# Reading a minibinder's interface with a DUF370 protein

The starting design is a 93-residue minibinder that rests its third and fourth helices against a DUF370 domain-containing protein from Bacillaceae. Every structure and binding outcome here is a computed prediction, not a measurement.

Target sequence: MYIHVGEDVMVRTDEIIAIIDRDTVQFSEEIQQFLKTKDKNLCNLAKGSYKSLVITTNELYLSPLASSTLKKRSKKYSNYENLL

Starting binder: SVPEVLEELRRIAEEEKDPENKKLFQKFYNALSKGYEADLAAGPESKGAFASQAFFDTFQPIHAKLRKRSPKAYKKFLKIGVKFIQAMFKARN

The predicted pose of the binder on its target:
């Protein structure tokens, strides 16, 4: 299952590790340090201000879409618990 | 490694003195530990899917509560959450 994370970029929902809102990223030196260590894998999809950080197994995305929007789009991934 | 991060999280939860913050850390530990054990049972082809789902479901709700309650617990939570992400990232690569 793929979801749109901004621009023409599609991400597999089963590869998503975390979706983190911008405020959390801005308050966390730990998240910012992590982003610096993965700068080669960081794709900025927002022209100005991003609204969320999407962490996957391969790439990290700064998305112009709110974390609540992306979580809603990944609802097939969240239904994963019904199979447990 | 994921087991080392989980053990550190278990200790953070055990040492937390505020009963509500302790419950939040315990919830985080229990979810991530259960997901990790499910990944082990499913084998390497699981690619950490159960642990990732557990993190996805718990990180933001617990973060939102701790941010409002305690700056110290909030910083601990962010630090251990990032360590878990890093461990998951390494395990999949």
């Amino acid at each position: 299952m793929y979801i749109h994370v901004g621009e023409d970029v599609m991400v597999r929902t089963d590869e998503i590790i975390a979706i983190i809102d911008r405020d959390t990223v801005q308050f966390s030196e730990e998240i910012q340090q992590f982003l610096k260590t993965k700068d080669k894998n960081l794709c900025n999809l927002a022209k100005g201000s991003y609204k969320s950080l999407v962490i996957t197994t391969n790439e990290l995305y700064l998305s112009p879409l709110a974390s609540s929007t992306l979580k809603k789009r990944s609802k097939k991934y969240s239904n994963y618990e019904n199979l447990l | 490694s994921v087991p080392e991060v989980l053990e550190e999280l278990r200790r953070i939860a055990e040492e937390e003195k505020d009963p509500e913050n302790k419950k939040l850390f315990q919830k985080f530990y229990n979810a991530l530990s259960k997901g990790y054990e499910a990944d082990l049972a499913a084998g390497p082809e699981s690619k950490g899917a159960f642990a990732s789902q557990a993190f996805f479901d718990t990180f933001q709700p617990i973060h939102a509560k701790l941010r409002k309650r305690s700056p110290k617990a909030y910083k601990k939570f962010l630090k251990i959450g990032v360590k878990f992400i890093q461990a998951m990232f390494k395990a999949r690569n």

On binder helix 3, Phe55, Phe56 and Phe59 cover target strand residues Ala18, Ile19 and Ile20. On helix 4, Val82 and Ile85 meet target Ile31, Phe34 and Ile55, while Leu78 and Lys79 lie against target Ser28 and Glu30.

All mutations are in the binder. Each mutant is built on and compared with the current lead, the best design so far.

## 1. Arg67Leu and Phe89His

Arg67Leu with Phe89His gives a far poorer predicted binder. Originally, Arg67 touches target Phe27, and Phe89 touches target Lys38 and Thr57. The mutant cannot be placed reliably, so its contacts are unknown, and neither mutation can be blamed alone.

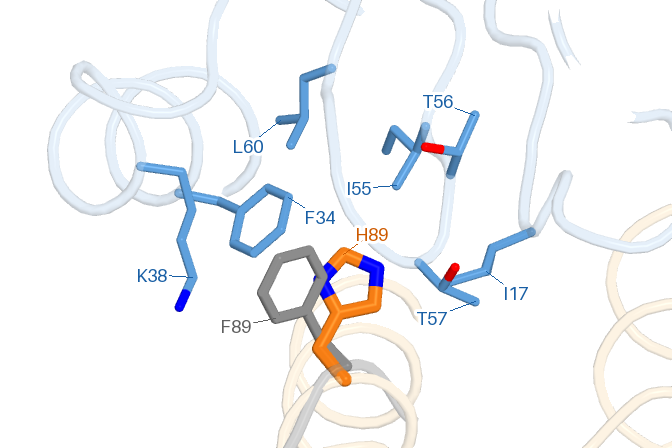
Phe89His overlaid on the earlier design's pose, with the old side chain gray, the new one orange, and target residues including Phe34, Lys38 and Thr57 blue. In every panel, a dashed line is a polar contact in that particular model; only those that persist from model to model count as bonds in the text.

## 2. Leu78Glu and Arg92Leu

Leu78Glu with Arg92Leu leaves predicted affinity about level, and the current lead stays. Glu78 keeps leucine's contact with target Ser28, adds a hydrogen bond to it and reaches target Glu30. Leu92, like arginine, touches target Thr57.

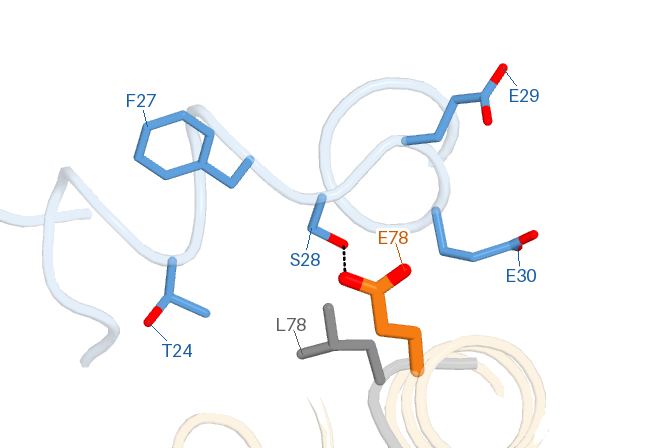
Leu78Glu beside target Ser28, Glu29 and Glu30.

## 3. Arg67Tyr and Phe89His

Pairing Arg67Tyr with Phe89His brings a large predicted loss. Again, no dependable pose emerges. Suspicion falls on the polar histidine shared with mutant 1, but both mutants also remove Arg67 from target Phe27.

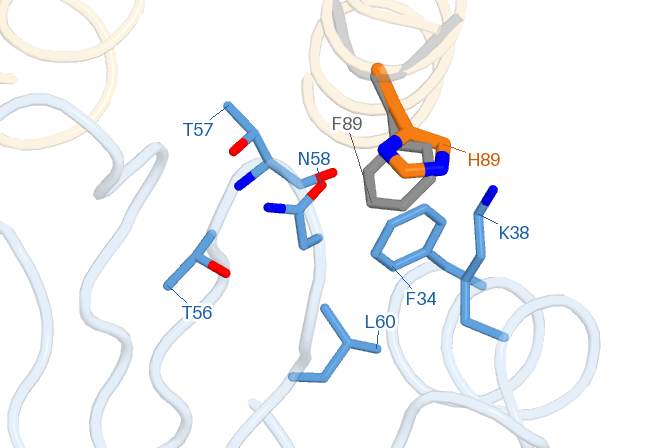
Phe89His with target Phe34, Lys38 and Thr57.

## 4. Ile85Tyr

Ile85Tyr is expected to reduce affinity sharply. Isoleucine sits against target Phe34 and Ile55. A long, polar-tipped aromatic may fit this hydrophobic spot badly, though the mutant's placement is too uncertain to show it.

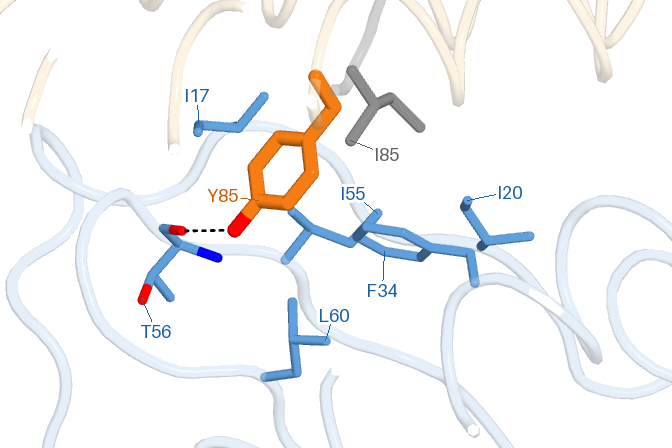
Ile85Tyr among target Ile20, Phe34 and Ile55.

## 5. Lys79Val

The Lys79Val mutant is a poorer predicted binder. Lysine lies along target Glu30, whereas the mutant has no trustworthy pose. Valine's weak preference for helices, or the loss of positive charge beside an acid, may contribute.

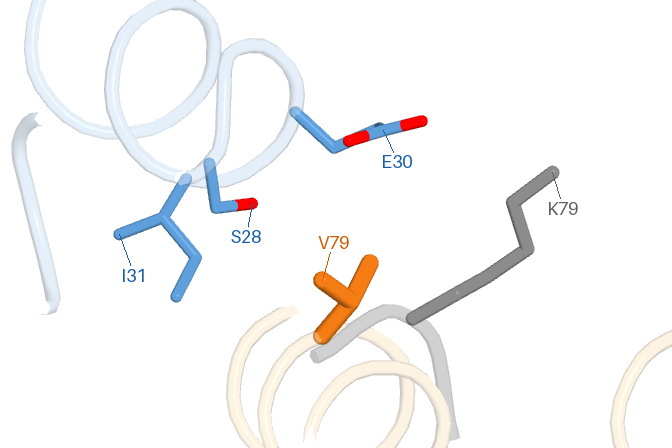
Lys79Val near target Ser28, Glu30 and Ile31.

## 6. Lys75Leu

Lys75Leu produces a predicted loss. Lys75 only grazes target Glu30 and the mutant's position is unresolved, so direct contacts explain little. Longer-range charge attraction may matter.

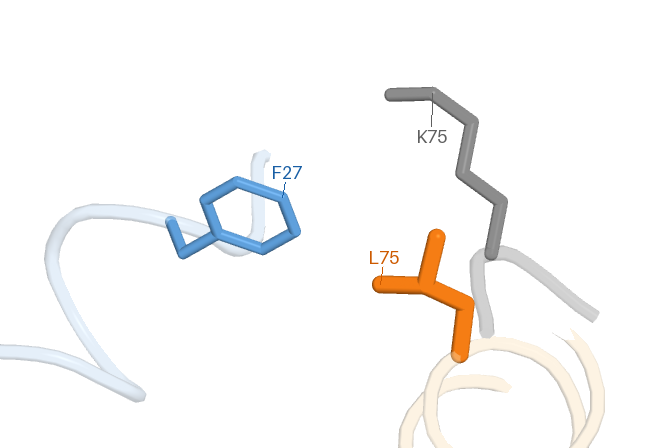
Lys75Leu with target Phe27.

## 7. Gln60Asp and Leu78Asp

Gln60Asp with Leu78Asp yields a large predicted gain, and both pass into the current lead. Where glutamine hardly reached the target, Asp60 hydrogen-bonds to target Thr24 and the Asp21 backbone, and forms a salt bridge with target Lys71.

Leu78 simply rested on target Ser28. Asp78 hydrogen-bonds to that serine and to the backbone of target Glu29 and Glu30. This resembles helix capping, in which a short carboxylate satisfies exposed amides at a helix's start. The pair does not reveal each mutation's share.

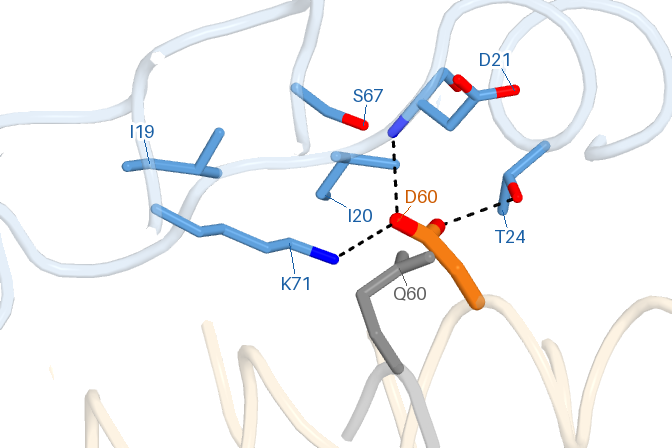
Gln60Asp among target Asp21, Thr24 and Lys71.

## 8. Phe50Gly and Lys79Arg

Phe50Gly plus Lys79Arg makes little predicted difference and is not kept. Glycine gives up the ring's packing against target Tyr77 and Tyr80, while arginine adds a salt bridge to the existing contact with target Glu30. These effects may cancel, or both be small.

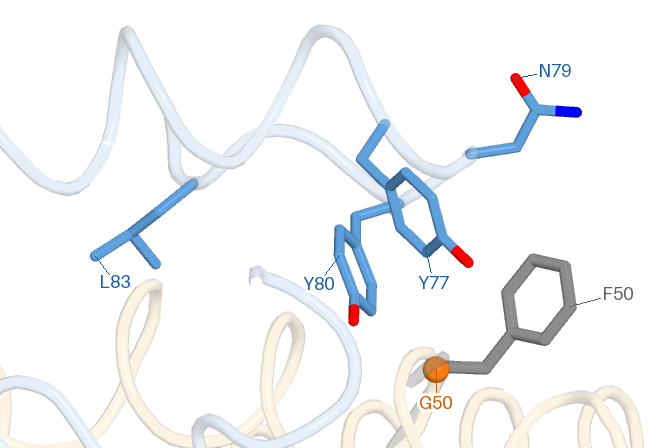
Phe50Gly near target Tyr77 and Tyr80.

## 9. Ser52Tyr and Phe55Val

With Ser52Tyr and Phe55Val, expected affinity is about unchanged, and the current lead stands. Tyr52 trades serine's hydrogen bonds to the target backbone for packing on target Ile16, Ala18 and Ile19 and a hydrogen bond to target Ser74. That may offset Val55's lost hold on target Ala18 and Ile20.

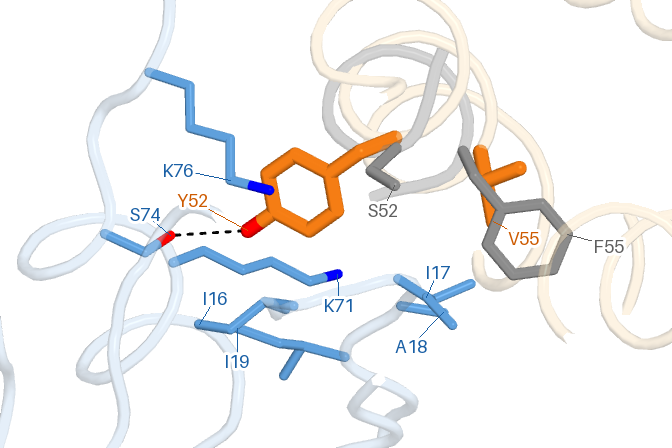
Ser52Tyr and Phe55Val with target Ile16, Ala18, Ile19 and Ser74.

## 10. Phe50Met and Asp78Glu

Together, Phe50Met and Asp78Glu are expected to reduce affinity. Met50 still touches target Tyr80 but exchanges target Tyr77 for Asn79. Glu78 loses the hydrogen bond to the target Glu30 backbone. The longer acid may cap less neatly, although its effect is not isolated.

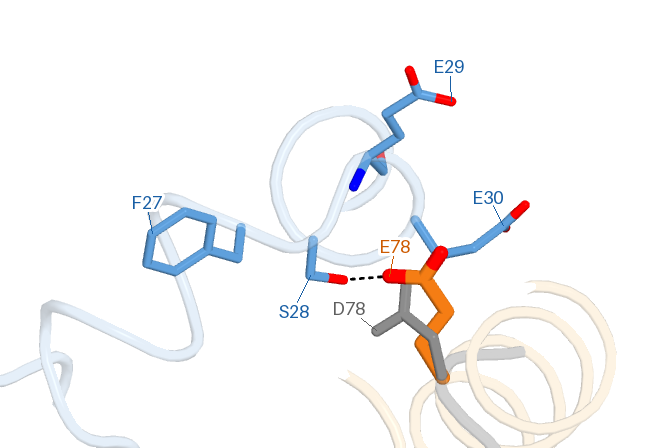
Asp78Glu beside target Ser28, Glu29 and Glu30.

## 11. Lys79Leu and Phe89Leu

Lys79Leu with Phe89Leu gives a comparable predicted binder, and neither is retained. Leu79 still touches target Glu30, suggesting that charge is dispensable here in this background. Leu89 keeps target Ile17 and Thr57 as partners and swaps target Lys38 for Phe34.

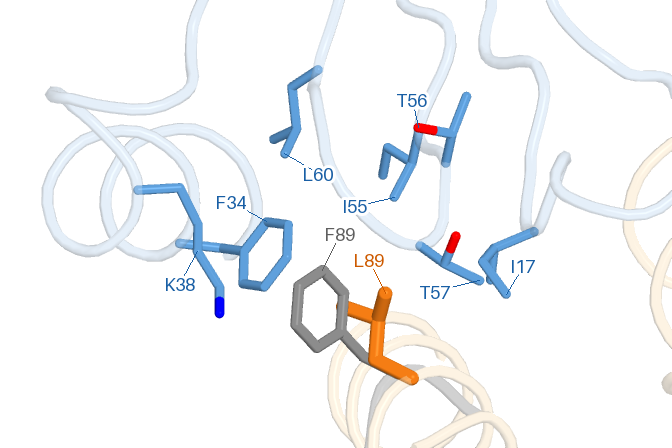
Phe89Leu among target Ile17, Phe34 and Thr57.

## 12. Gln53Leu and Phe89Trp

No clear predicted change follows Gln53Leu with Phe89Trp, so the current lead remains. Leu53 preserves contact with target Lys75 and Tyr80. Trp89 stays on target Ile17 and hydrogen-bonds to the target Thr57 backbone, so this position seems to accept bulk.

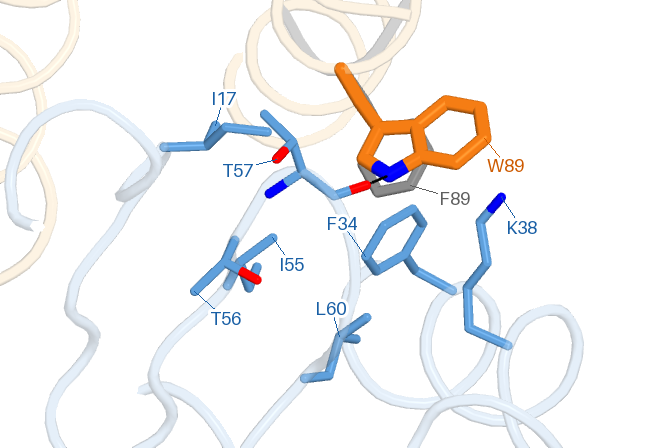
Phe89Trp with target Ile17, Lys38 and Thr57.

## 13. Ile85Trp and Arg92Thr

Ile85Trp and Arg92Thr make a much poorer predicted binder. Trp85 reaches target Ile20 and Ile31, which binder Phe55 and Phe59 respectively stop touching, suggesting crowding. Thr92 also forfeits arginine's hydrogen bonds to the backbone of target Asp14 and Ile16. Either change could be costly.

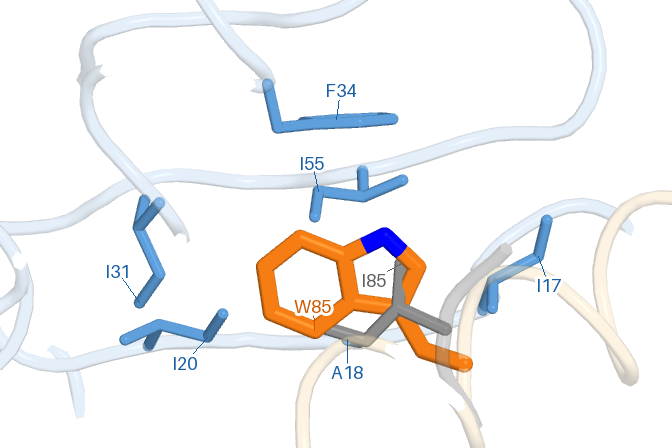
Ile85Trp among target Ile20, Ile31, Phe34 and Ile55.

## 14. Asp60Asn

Asp60Asn is a predicted loss. Asparagine has nearly the same shape and keeps the hydrogen bonds to target Asp21 and Thr24, but lacks the salt bridge to target Lys71. This single mutation suggests that the negative charge itself matters.

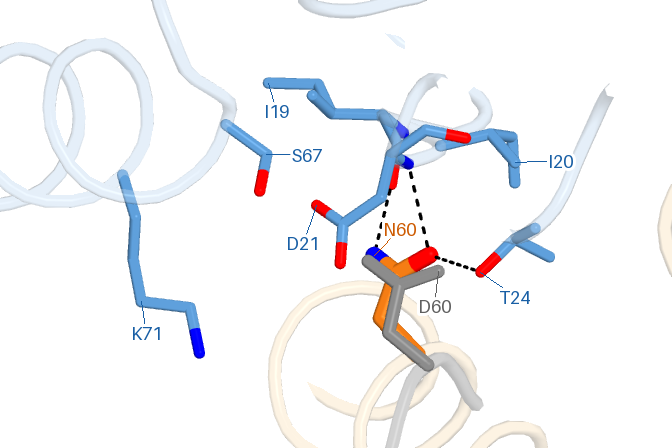
Asp60Asn with target Asp21, Thr24 and Lys71.

## 15. Tyr74Leu and Phe89Ile

Tyr74Leu with Phe89Ile is expected to enhance affinity, and this mutant becomes the current lead. Leu74 loses tyrosine's hydrogen bond to the target Phe27 backbone, and Ile89 keeps target Ile17 but leaves Lys38 and Thr57. These local contacts do not explain the gain. New packing elsewhere, such as binder Phe59 on target Ile20, may help.

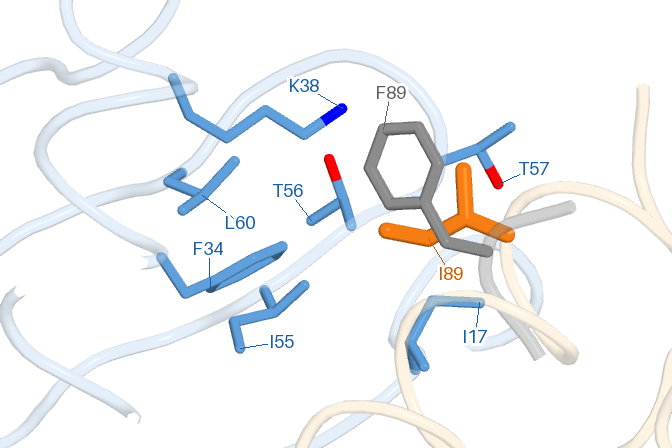
Phe89Ile near target Ile17, Lys38 and Thr57.

## 16. Phe55Ala

Phe55Ala gives a poorer predicted binder. The ring covers target Ala18 and Ile20, while alanine makes no lasting contact. Lost hydrophobic packing is the likely cost, here without the Tyr52 that may have compensated in mutant 9.

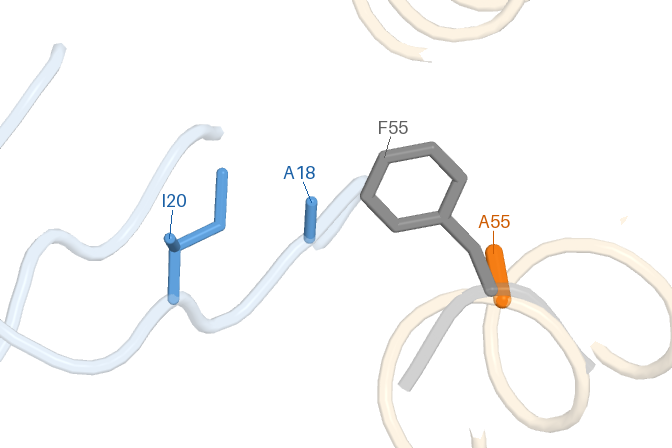
Phe55Ala beside target Ala18 and Ile20.

## 17. Lys47Arg and Phe50Asp

Predicted affinity holds roughly steady with Lys47Arg and Phe50Asp, which are not carried forward. In a binder loop, Arg47 keeps the salt bridge to target Asp14 and adds a hydrogen bond to its backbone. Asp50 replaces packing on target Tyr80, Leu83 and Leu84 with a hydrogen bond to that tyrosine.

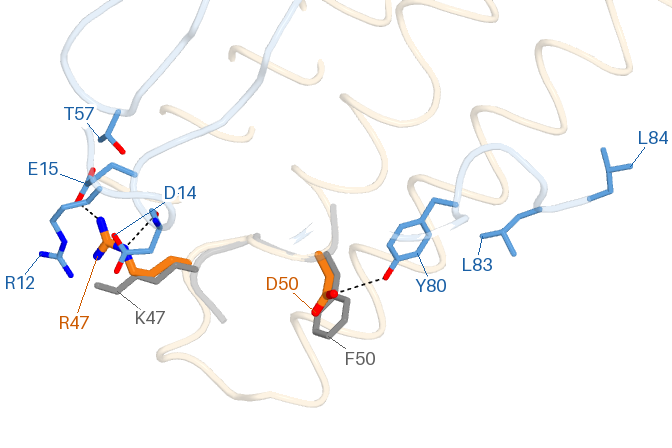
Lys47Arg and Phe50Asp with target Asp14, Tyr80, Leu83 and Leu84.

## 18. Lys75Arg

Lys75Arg is predicted to be about neutral, so lysine stays. In the current lead it forms salt bridges with target Glu29 and Glu30, which arginine merely brushes. Taken with mutant 6, this suggests that nearby positive charge matters more than exact pairing.

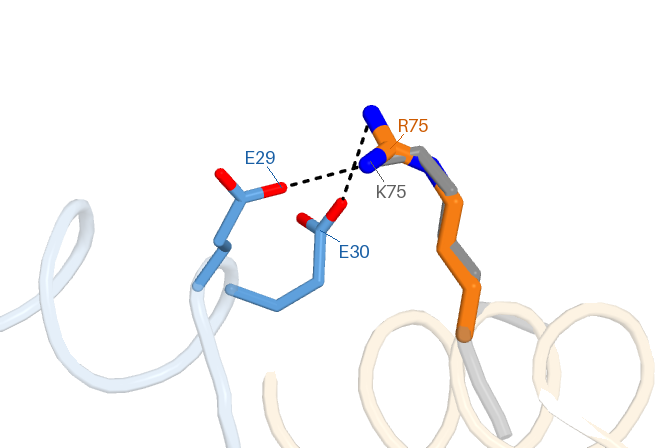
Lys75Arg near target Glu29 and Glu30.

## 19. Phe56Ile

The Phe56Ile mutant is a far better predicted binder and becomes the current lead. Isoleucine retains packing on target Ala18, Ile19 and Lys71, but loses contact with target Ile16 and a backbone hydrogen bond to that lysine. A smaller side chain may seat the helix more comfortably, though the contacts alone do not explain the gain.

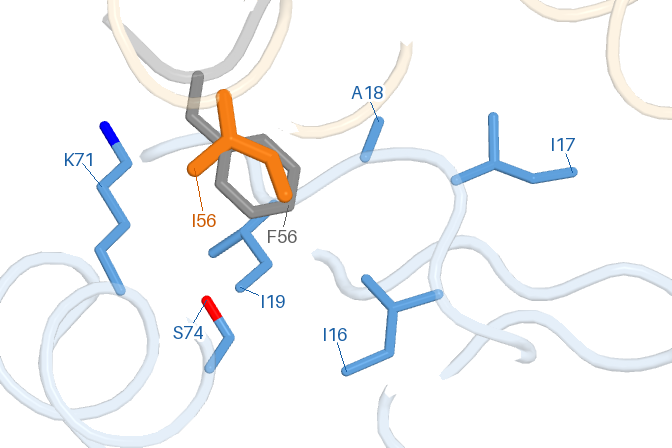
Phe56Ile among target Ala18, Ile19 and Lys71.

## What this target wants from a binder

Mutant 19 is the best overall and a far better predicted binder than the start. It carries Phe56Ile, Gln60Asp, Tyr74Leu, Leu78Asp and Phe89Ile, and its interface is modelled with confidence.

Final binder: SVPEVLEELRRIAEEEKDPENKKLFQKFYNALSKGYEADLAAGPESKGAFASQAFIDTFDPIHAKLRKRSPKALKKFDKIGVKFIQAMIKARN

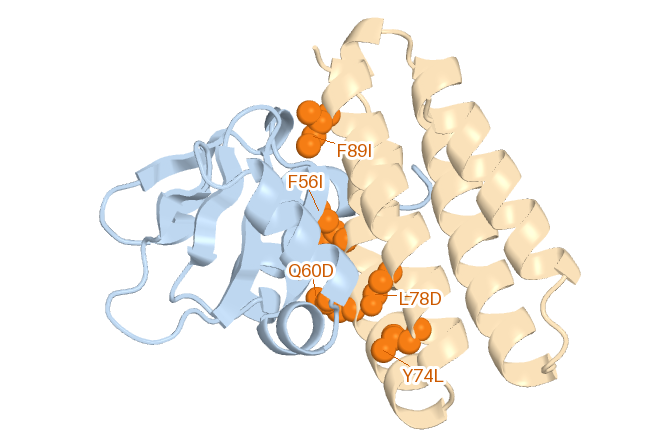
The whole final complex, with the target pale blue, the binder pale orange and side chains that differ from the start as orange spheres.

The predictions favor a hydrophobic center of well-matched size. Binder Phe55, Ile56 and Phe59 cover the target strand from Ala18 to Ile20, while Val82 and Ile85 meet the patch around target Phe34. Binder position 89, against target Ile17, accepts several hydrophobic side chains, with isoleucine favored in combination with Leu74.

Around that center, they favor short acids: binder Asp60 for target Asp21, Thr24 and Lys71, and probably Asp78 beside target Ser28. Positive charge appears useful at binder position 75, and binder Arg67 and Arg92 bond to the target backbone, though neither was tested alone. Binder position 50 seems fairly permissive.

The predictions argue against large aromatics at binder position 85, alanine at 55, a neutral amide at 60, leucine at 75 and valine at 79. Histidine at 89 and glutamate in place of Asp78 also look unfavorable, on the weaker evidence of paired mutations.